Side-chain swaps in a minibinder against RlpA

A binder for this site on RlpA, a bacterial endolytic peptidoglycan transglycosylase, has to deal with several kinds of chemistry in a small area. Exposed backbone needs hydrogen-bond partners once water is displaced, while nearby aromatic and aliphatic groups sit among long, mostly basic side chains that are costly to bury. The variants below probe that problem with a 64-residue minibinder. All structures are computed, and every verdict on binding is a prediction drawn from the modeled interface, not a measurement.

Target sequence: MQYIQKGLLLSLCLLLAACSSRYDDSHGGSWRGYTETGLASYYADRYHNKKTASGELYRTHLNTAAHMTLPFGSLVRVTNIANGKSVVVKVNDRGAFKRGRIIDLSKSAFSTIGNTRSGLIKVKVEVL

Starting binder: SDRYDRRDGDPDDAEFFFYLRFNDGRILRVRVVASIFDAMDAVLRVIRRWPEGYRPQILRVERD

A model of the two together, with the target as the first chain:
């Protein structure tokens, strides 16, 4: 009798632990390989040393980005579709964008893959 | 085009910071550079990416 009750309690605890483990938010895993295509823009120079939504400072010379939903700290490969050049950026800011735009790049990141005179470039974004 | 955000050719564009409050009390600041009408549209699209019941409310908006 007591051993059966102890076995049932142990099994129940394992089921509860399994449910808690299944609730594990694996958003990081579900983002790997995520891709989207759209327009990229860049930060104006006046934002140098301004605080981003992550609490980090925007630095014109660092390769960072603002995105609508990707977790802060995400590493993203951004490829200019017209010329095939790529740069890896860290998402450290949250943005909302005019329709068709998907990402704002630091000026350094944008300049690596395109010409700032263009204002906008068509890119593919891939989460690493 | 994003050229309007940084040039004389689009006087209606401004920088806005939207402060979104979630049910658990977290505040998320969202930066958008657009006219006020385009900025609201863009922020509502951000909000709609959360499931219903988890969507934040706009707490306040600051310009520039």
């Amino acid at each position: 009798m007591q051993y059966i009750q102890k076995g049932l309690l142990l099994s129940l605890c394992l089921l509860l632990a399994a449910c808690s483990s299944r609730y594990d938010d694996s958003h990081g895993g579900s983002w790997r390989g995520y891709t989207e295509t759209g327009l990229a823009s860049y930060y104006a120079d006046r934002y140098h040393n301004k605080k981003t939504a992550s609490g980090e400072l925007y630095r014109t010379h660092l390769n960072t980005a603002a995105h609508m939903t990707l977790p802060f700290g995400s590493l993203v490969r951004v490829t200019n579709i017209a010329n095939g050049k790529s740069v890896v950026v860290k998402v450290n800011d949250r943005g909302a964008f005019k329709r068709g735009r998907i990402i704002d790049l630091s000026k350094s990141a944008f300049s690596t893959i395109g010409n700032t005179r263009s204002g906008l470039i068509k890119v593919k974004v891939e989460v690493l | 085009s994003d050229r309007y955000d940084r040039r004389d050719g689009d006087p209606d564009d401004a920088e806005f910071f939207f402060y979104l409050r979630f049910n658990d009390g977290r505040i998320l600041r969202v930066r958008v550079v657009a006219s006020i009408f385009d900025a609201m549209d863009a922020v509502l699209r951000v909000i709609r990416r959360w499931p219903e019941g988890y969507r934040p409310q706009i707490l306040r908006v600051e310009r520039d």

In the starting model, the binder's second strand runs along target residues Arg94 to Ala96, and its helix lies against the target's Met68, Thr69, Ala96, Phe97 and Arg99. Each variant is made from the best design so far, called the parent, and is compared with it.

Val33Leu, on the binder's second strand, comes out far behind in the prediction. The parent's valine only grazes target Tyr47 and Lys98, yet with leucine the model finds no reliable placement for the binder. Such light contacts do not explain so large a loss, although a beta-branched residue may help hold this strand in shape.

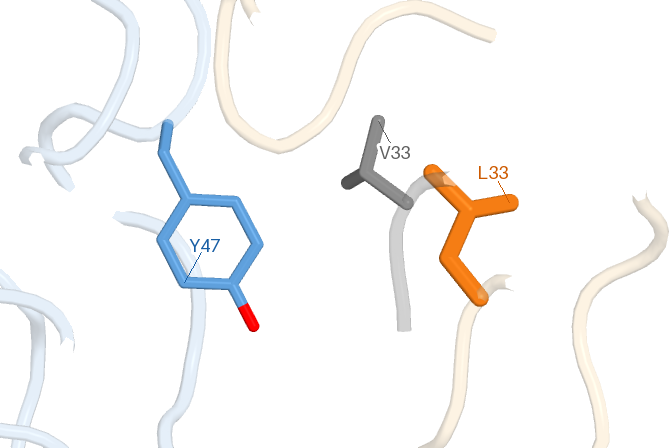
Val33Leu beside target Tyr47, with the old side chain in gray, the new one in orange and the target residue in blue. In every panel, a dashed line is a polar contact in that particular model; some don't hold up in repeat predictions, and the text doesn't count them.

Val33Lys/Ala42Ile also falls far behind, with no dependable bound arrangement. In the parent, Ala42 of the binder's helix rests against target Ala96 and Phe97, and isoleucine may be too large for that space. Since a swap at binder position 33 is already damaging alone, the blame cannot be assigned to either change.

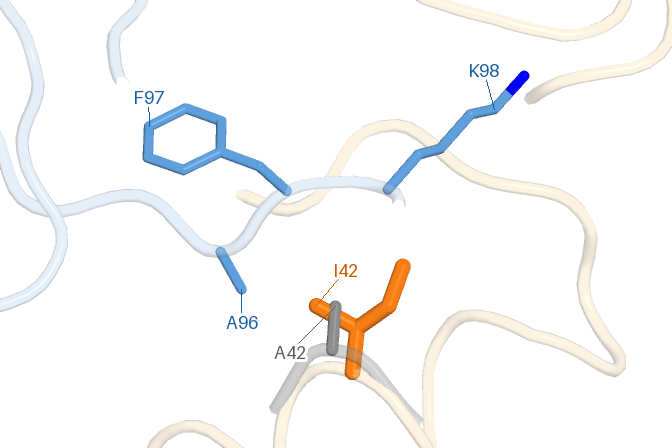
Ala42Ile with target Ala96, Phe97 and Lys98, the variant overlaid on the parent's pose.

The prediction puts Arg6Lys/Asp41Thr far behind the parent. Binder Arg6, in a loop, merely brushes target Tyr42 and Ala44, whereas Asp41 on the helix forms a salt bridge with target Arg99. The variant cannot be placed with confidence. Lysine preserves the loop's charge and threonine removes the helix's, so loss of the salt bridge is the likelier cause, though neither swap is tested alone.

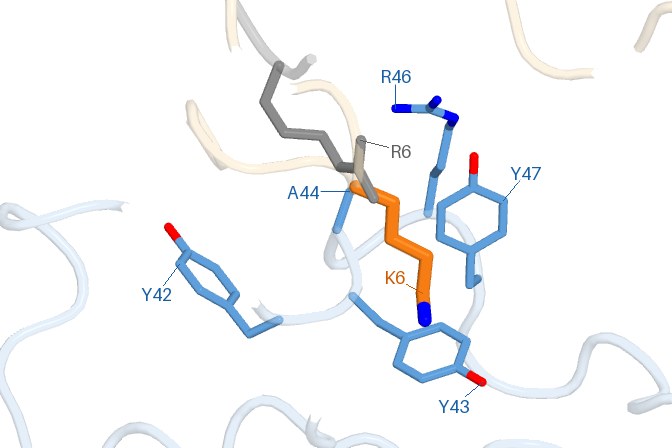
Arg6Lys near target Tyr42, Tyr43, Ala44, Arg46 and Tyr47, the variant overlaid on the parent's pose.

With Asp38Lys/Ala42Glu, both on the helix, the design lands far behind and the modeled complex becomes uncertain. Binder Asp38 lies at the edge of contact with target Lys98, so a lysine there would bring like charges together. Glutamate at binder position 42 would push a charge against target Ala96 and Phe97, where only a methyl group sat. Either effect could contribute.

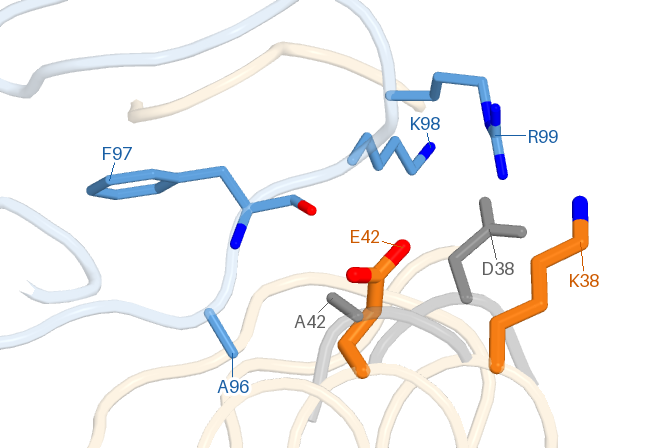
Asp38Lys and Ala42Glu with target Ala96, Phe97, Lys98 and Arg99.

Ser1Asp/Val43Ile comes out about level in the prediction. The binder's first residue goes from no steady contact to a faint one with target Asp45, and helix position 43 skims target Ala96 with either side chain. The binder shifts, bringing its Tyr4 onto target Arg117 and its Val30 onto target Met68, while its Arg31 loses a hydrogen bond to target Tyr47. These changes may offset one another, and the parent is kept.

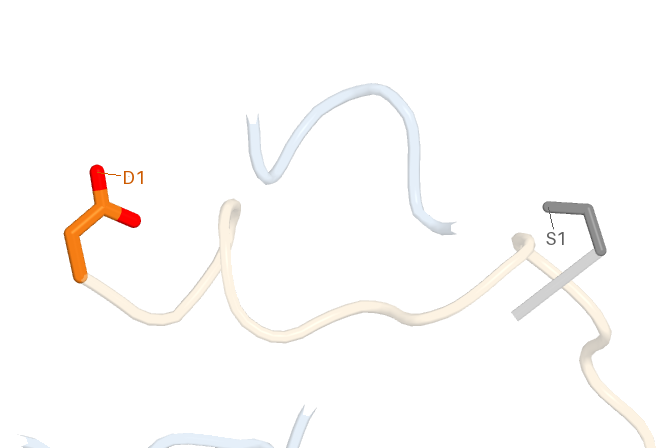
Ser1Asp, with the parent overlaid on the new pose and no target residue near enough to draw.

Leu28Arg/Arg45Val trails the parent by a wide margin, yielding no trustworthy complex. Leu28, on the binder's second strand, normally leans on target Arg94, where another arginine could be repelled. Binder Arg45 reaches from the helix to hydrogen-bond with the backbone of target Phe97 and lies along target Arg99. Valine would relieve the like-charge pairing there, but its side chain cannot make the hydrogen bond. The two swaps' shares of the loss are unknown.

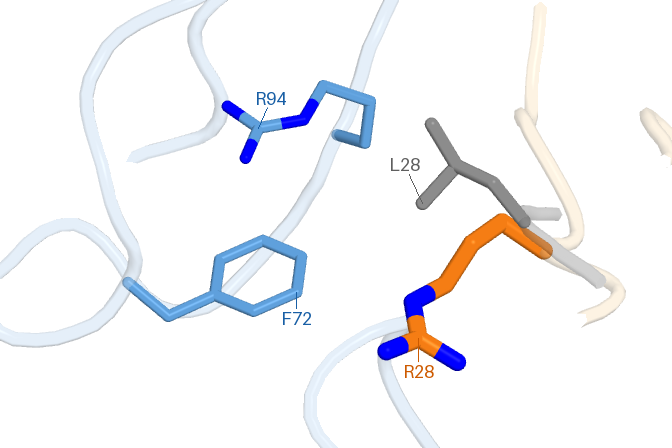
Leu28Arg with target Phe72 and Arg94, the variant overlaid on the parent's pose.

Arg31Phe/Arg45Trp comes out behind in the prediction, and its position on the target is unresolved. In the parent, Arg31 on the second strand lies against target Tyr43 and Tyr47, hydrogen-bonds to Tyr47 and forms a salt bridge with target Asp104. Its backbone also pairs with that of target Arg94 and Ala96. Aromatic rings offer packing surface, but they probably cannot replace the polar interactions of these binder arginines.

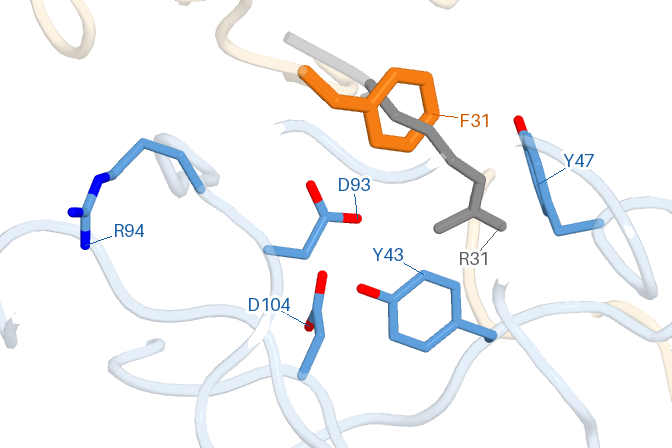
Arg31Phe among target Tyr43, Tyr47, Asp93, Arg94 and Asp104.

Val33Trp/Ala42Trp ends up far behind. The largest side chain replaces both a strand valine that hardly meets the target and a helix alanine that fits against target Ala96 and Phe97, and no convincing complex results. Crowding at binder position 42 is a reasonable inference, but every swap tried there comes with a second change that could account for the loss.

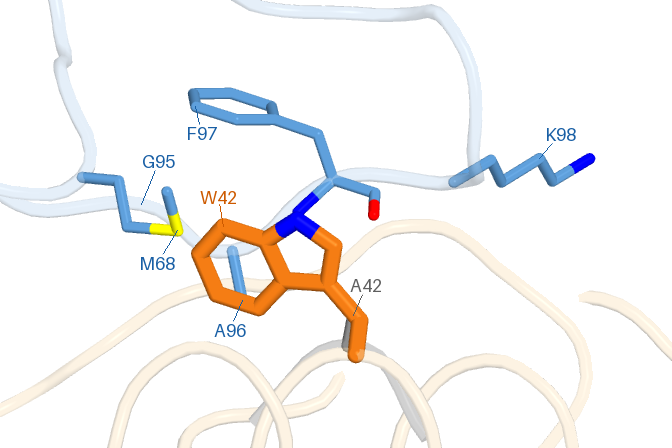
Ala42Trp with target Met68 and Gly95 through Lys98, the variant overlaid on the parent's pose.

For Val30Glu/Val32Tyr, the predicted result is again far behind the parent. On the binder's second strand, Val30 covers target Gly95 and Ala96, and Val32 also meets Ala96. The variant has no reliable docking position. These very small target residues let the strand approach closely, which probably leaves little room for a tyrosine ring and little water for a carboxylate.

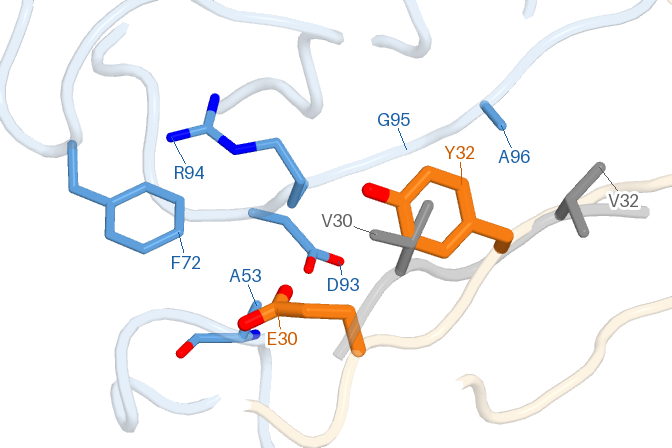
Val30Glu and Val32Tyr with target Ala53, Phe72 and Asp93 through Ala96, the variant overlaid on the parent's pose.

Asp38Leu alone drops the design far behind in the prediction. This helix aspartate has only marginal contact with target Lys98, yet without it the model cannot settle the binder on the target. Charge attraction acts beyond touching distance, so an acid near target Lys98 and Arg99 may matter more than its contacts suggest. That reading also fits the earlier variant containing Asp38Lys.

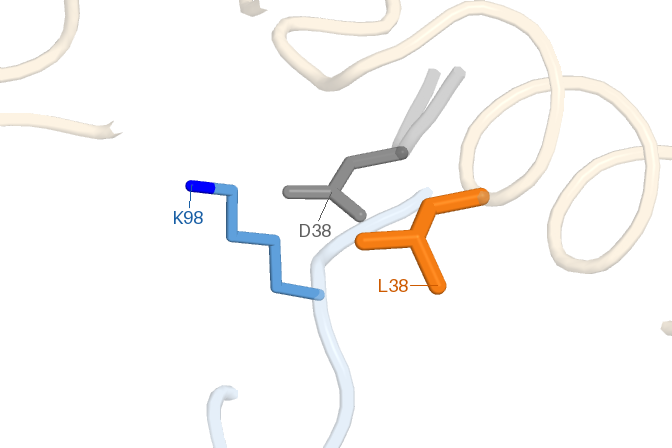
Asp38Leu beside target Lys98.

Val43Ile/Trp50Tyr comes out ahead in the prediction. Binder Ile43 still only skims target Ala96, while Tyr50, in a loop, makes light contact with target His27 where tryptophan had no steady partner. The binder moves, its Arg26 gaining a salt bridge with target Asp25 and its Leu28 reaching target Phe72. Val43Ile brought no net gain alongside Ser1Asp, which hints at a role for the tyrosine without isolating it. Both swaps pass into the new parent.

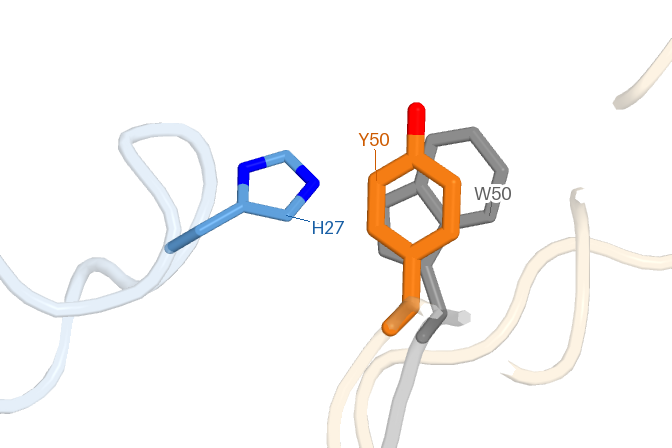
Trp50Tyr beside target His27.

Arg7Tyr/Arg49Leu moves ahead of that parent. Binder loop position 7 has no steady target contact before or after. On the helix, Arg49 lay against target Met68 and Thr69, and leucine retains the contact with Thr69. The salt bridge from binder Arg26 to target Asp25 disappears, so the contacts do not explain the gain. One possibility is that shedding positive charge helps against a basic site. Both swaps are carried forward.

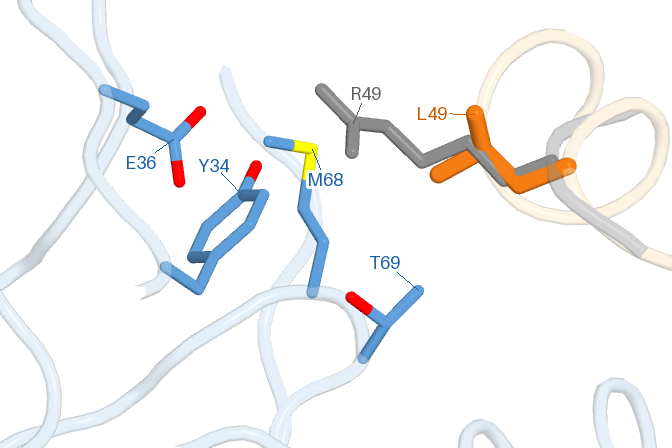
Arg49Leu with target Tyr34, Glu36, Met68 and Thr69.

Arg31Gly finishes far behind in the prediction. Glycine keeps the backbone hydrogen bond to target Ala96 but loses the one to Arg94, together with the arginine's contacts with target Tyr43, Tyr47 and Asp104. In the shifted complex, binder Tyr4 meets target Arg117 and binder Asp5 meets target Ala44, evidently without making up the difference. This single swap supports Arg31 as an anchor, and glycine's flexibility may also loosen the strand.

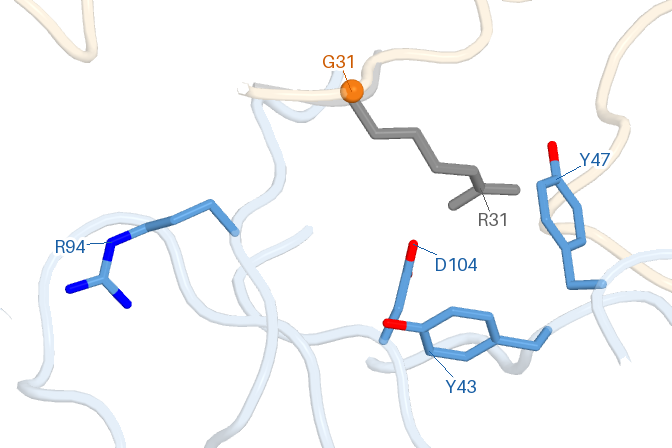
Arg31Gly with target Tyr43, Tyr47, Arg94 and Asp104.

The helix swap Ile43Met comes out behind. Both side chains make only glancing contact with target Ala96, so direct contacts offer no explanation. The binder does shift, and a branched valine or isoleucine may support the helix's position better than a longer, more flexible methionine. The parent keeps Ile43.

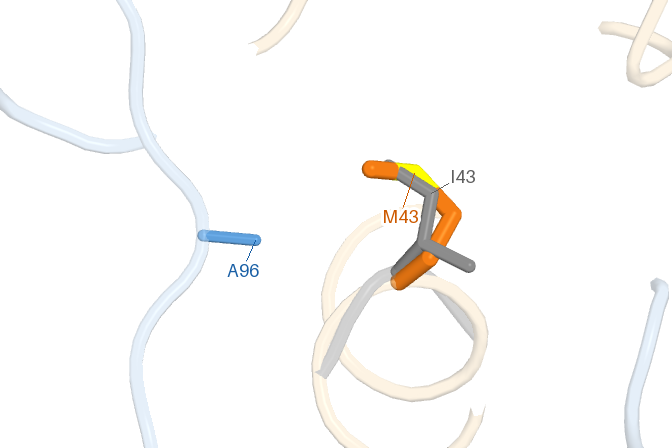
Ile43Met near target Ala96, with the parent overlaid on the new pose.

The prediction places Arg6Met/Arg29Met behind the parent. Binder position 6 has no steady contact in either design. On the second strand, Arg29 hydrogen-bonds to the backbone of target Lys51, and methionine trades that bond for packing against target Thr52. The repositioned binder gains salt bridges from its Asp8 to target Lys98 and from its Glu15 to target Arg46. The lost hydrogen bond may outweigh these, although the loop swap cannot be ruled out.

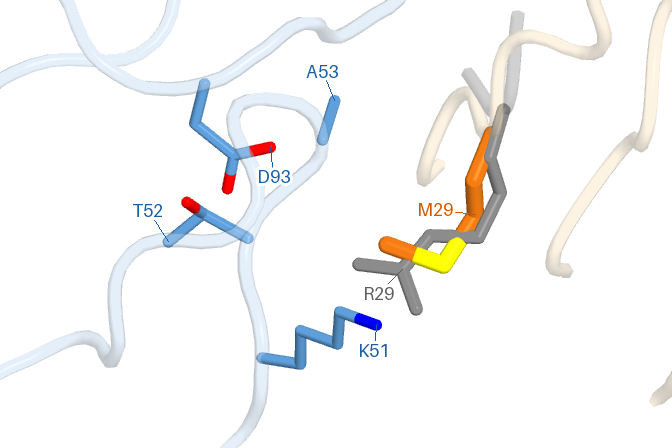
Arg29Met with target Lys51, Thr52, Ala53 and Asp93.

Pro11Asp/Tyr54Gln, a pair of loop swaps, runs about even with the parent. Binder position 11 remains without a steady partner, and Gln54 just reaches target Tyr23 where tyrosine made no lasting contact. As the binder shifts, its Glu15 gains a salt bridge with target Arg46 and its Arg31 loses the hydrogen bond to target Tyr47. The exchange brings no clear benefit, and neither swap is kept.

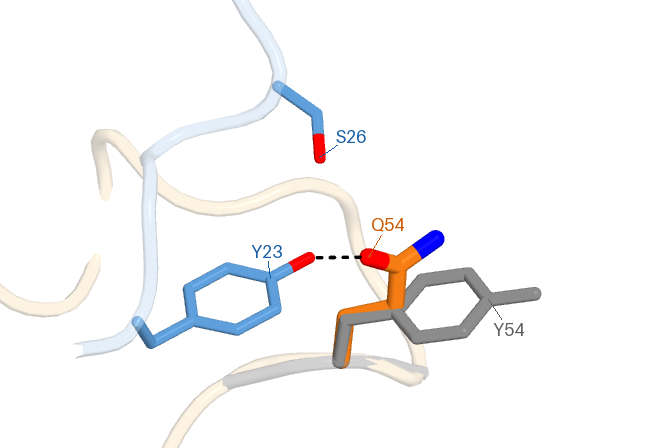
Tyr54Gln near target Tyr23 and Ser26, with the parent overlaid on the new pose.

Glu15Val, on the binder's first strand, pulls ahead in the prediction. Glutamate both hydrogen-bonded to target Tyr47 and lay against it, and valine keeps only the packing. The complex rearranges so that binder Tyr7 settles on target Tyr42 and Gly119, and target Tyr47 gains a hydrogen bond from binder Asp64 while losing the one from binder Arg31. A nonpolar, strand-favoring residue may suit the aromatic ring better than a charge does, and the new loop contacts may add to the gain. Val15 joins the parent.

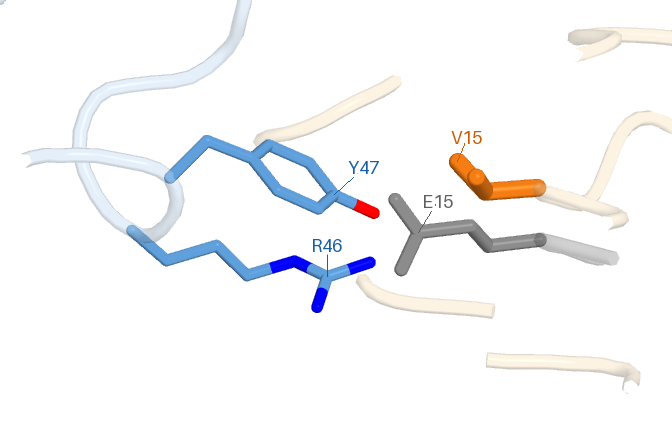
Glu15Val with target Arg46 and Tyr47.

Tyr4Phe leaves the prediction essentially unchanged. This binder loop residue has no steady target contact with or without its hydroxyl. Binder Tyr7 loses its packing against target Tyr42 at no evident cost, suggesting that this particular contact is dispensable. The parent retains Tyr4.

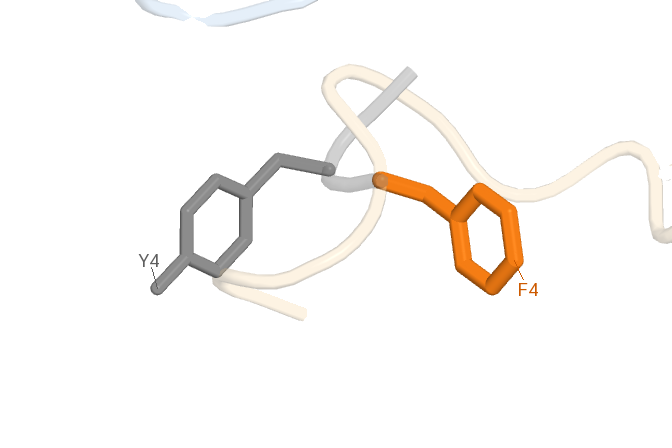
Tyr4Phe, with no target residue close enough to draw.

The best design overall is Arg7Tyr/Glu15Val/Val43Ile/Arg49Leu/Trp50Tyr. It comes out far ahead of the starting binder in the prediction, and its interface is modeled with confidence.

Best design: SDRYDRYDGDPDDAVFFFYLRFNDGRILRVRVVASIFDAMDAILRVIRLYPEGYRPQILRVERD

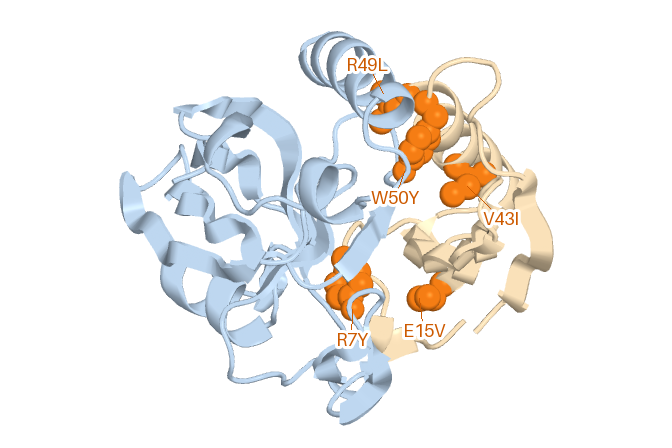
The whole final complex, with the target in pale blue, the binder in pale orange and the side chains that differ from the start as orange spheres.

Against this target, the predictions favor a binder strand that pairs with the backbone of target Arg94 and Ala96. Its best-supported anchor is binder Arg31, whose long, charged side chain lies on target Tyr43 and reaches target Asp104. Around it, the favored binder has compact valines at 30 and 32 over target Gly95 and Ala96, leucine at 28 against target Arg94, and arginine at 29 to bond with the backbone of target Lys51. Valine is also preferred at binder position 33, despite its scant contact.

On the binder's helix, the predictions favor a small Ala42 against target Ala96 and Phe97, a branched residue at 43, and Arg45 for the backbone of target Phe97. In the best design, the binder's nonpolar Val46 and Leu49 both rest on target Met68. Acids face the target's basic residues: binder Asp10, Asp13 and Asp38 at Lys98, binder Asp41 at Arg99, and binder Asp64 at Arg46. Binder Val15 and Tyr7 supply uncharged surface for target Tyr47 and Tyr42, respectively. Several of these preferences rest only on paired swaps or modeled contacts and are correspondingly less certain.

The predictions argue against stripping away binder Arg31, removing the helix acids, or adding bulk or charge where the binder closes over target Ala96. They also favor caution with residues that seem hardly involved, since single swaps at binder positions 33, 38 and 43 all come out behind.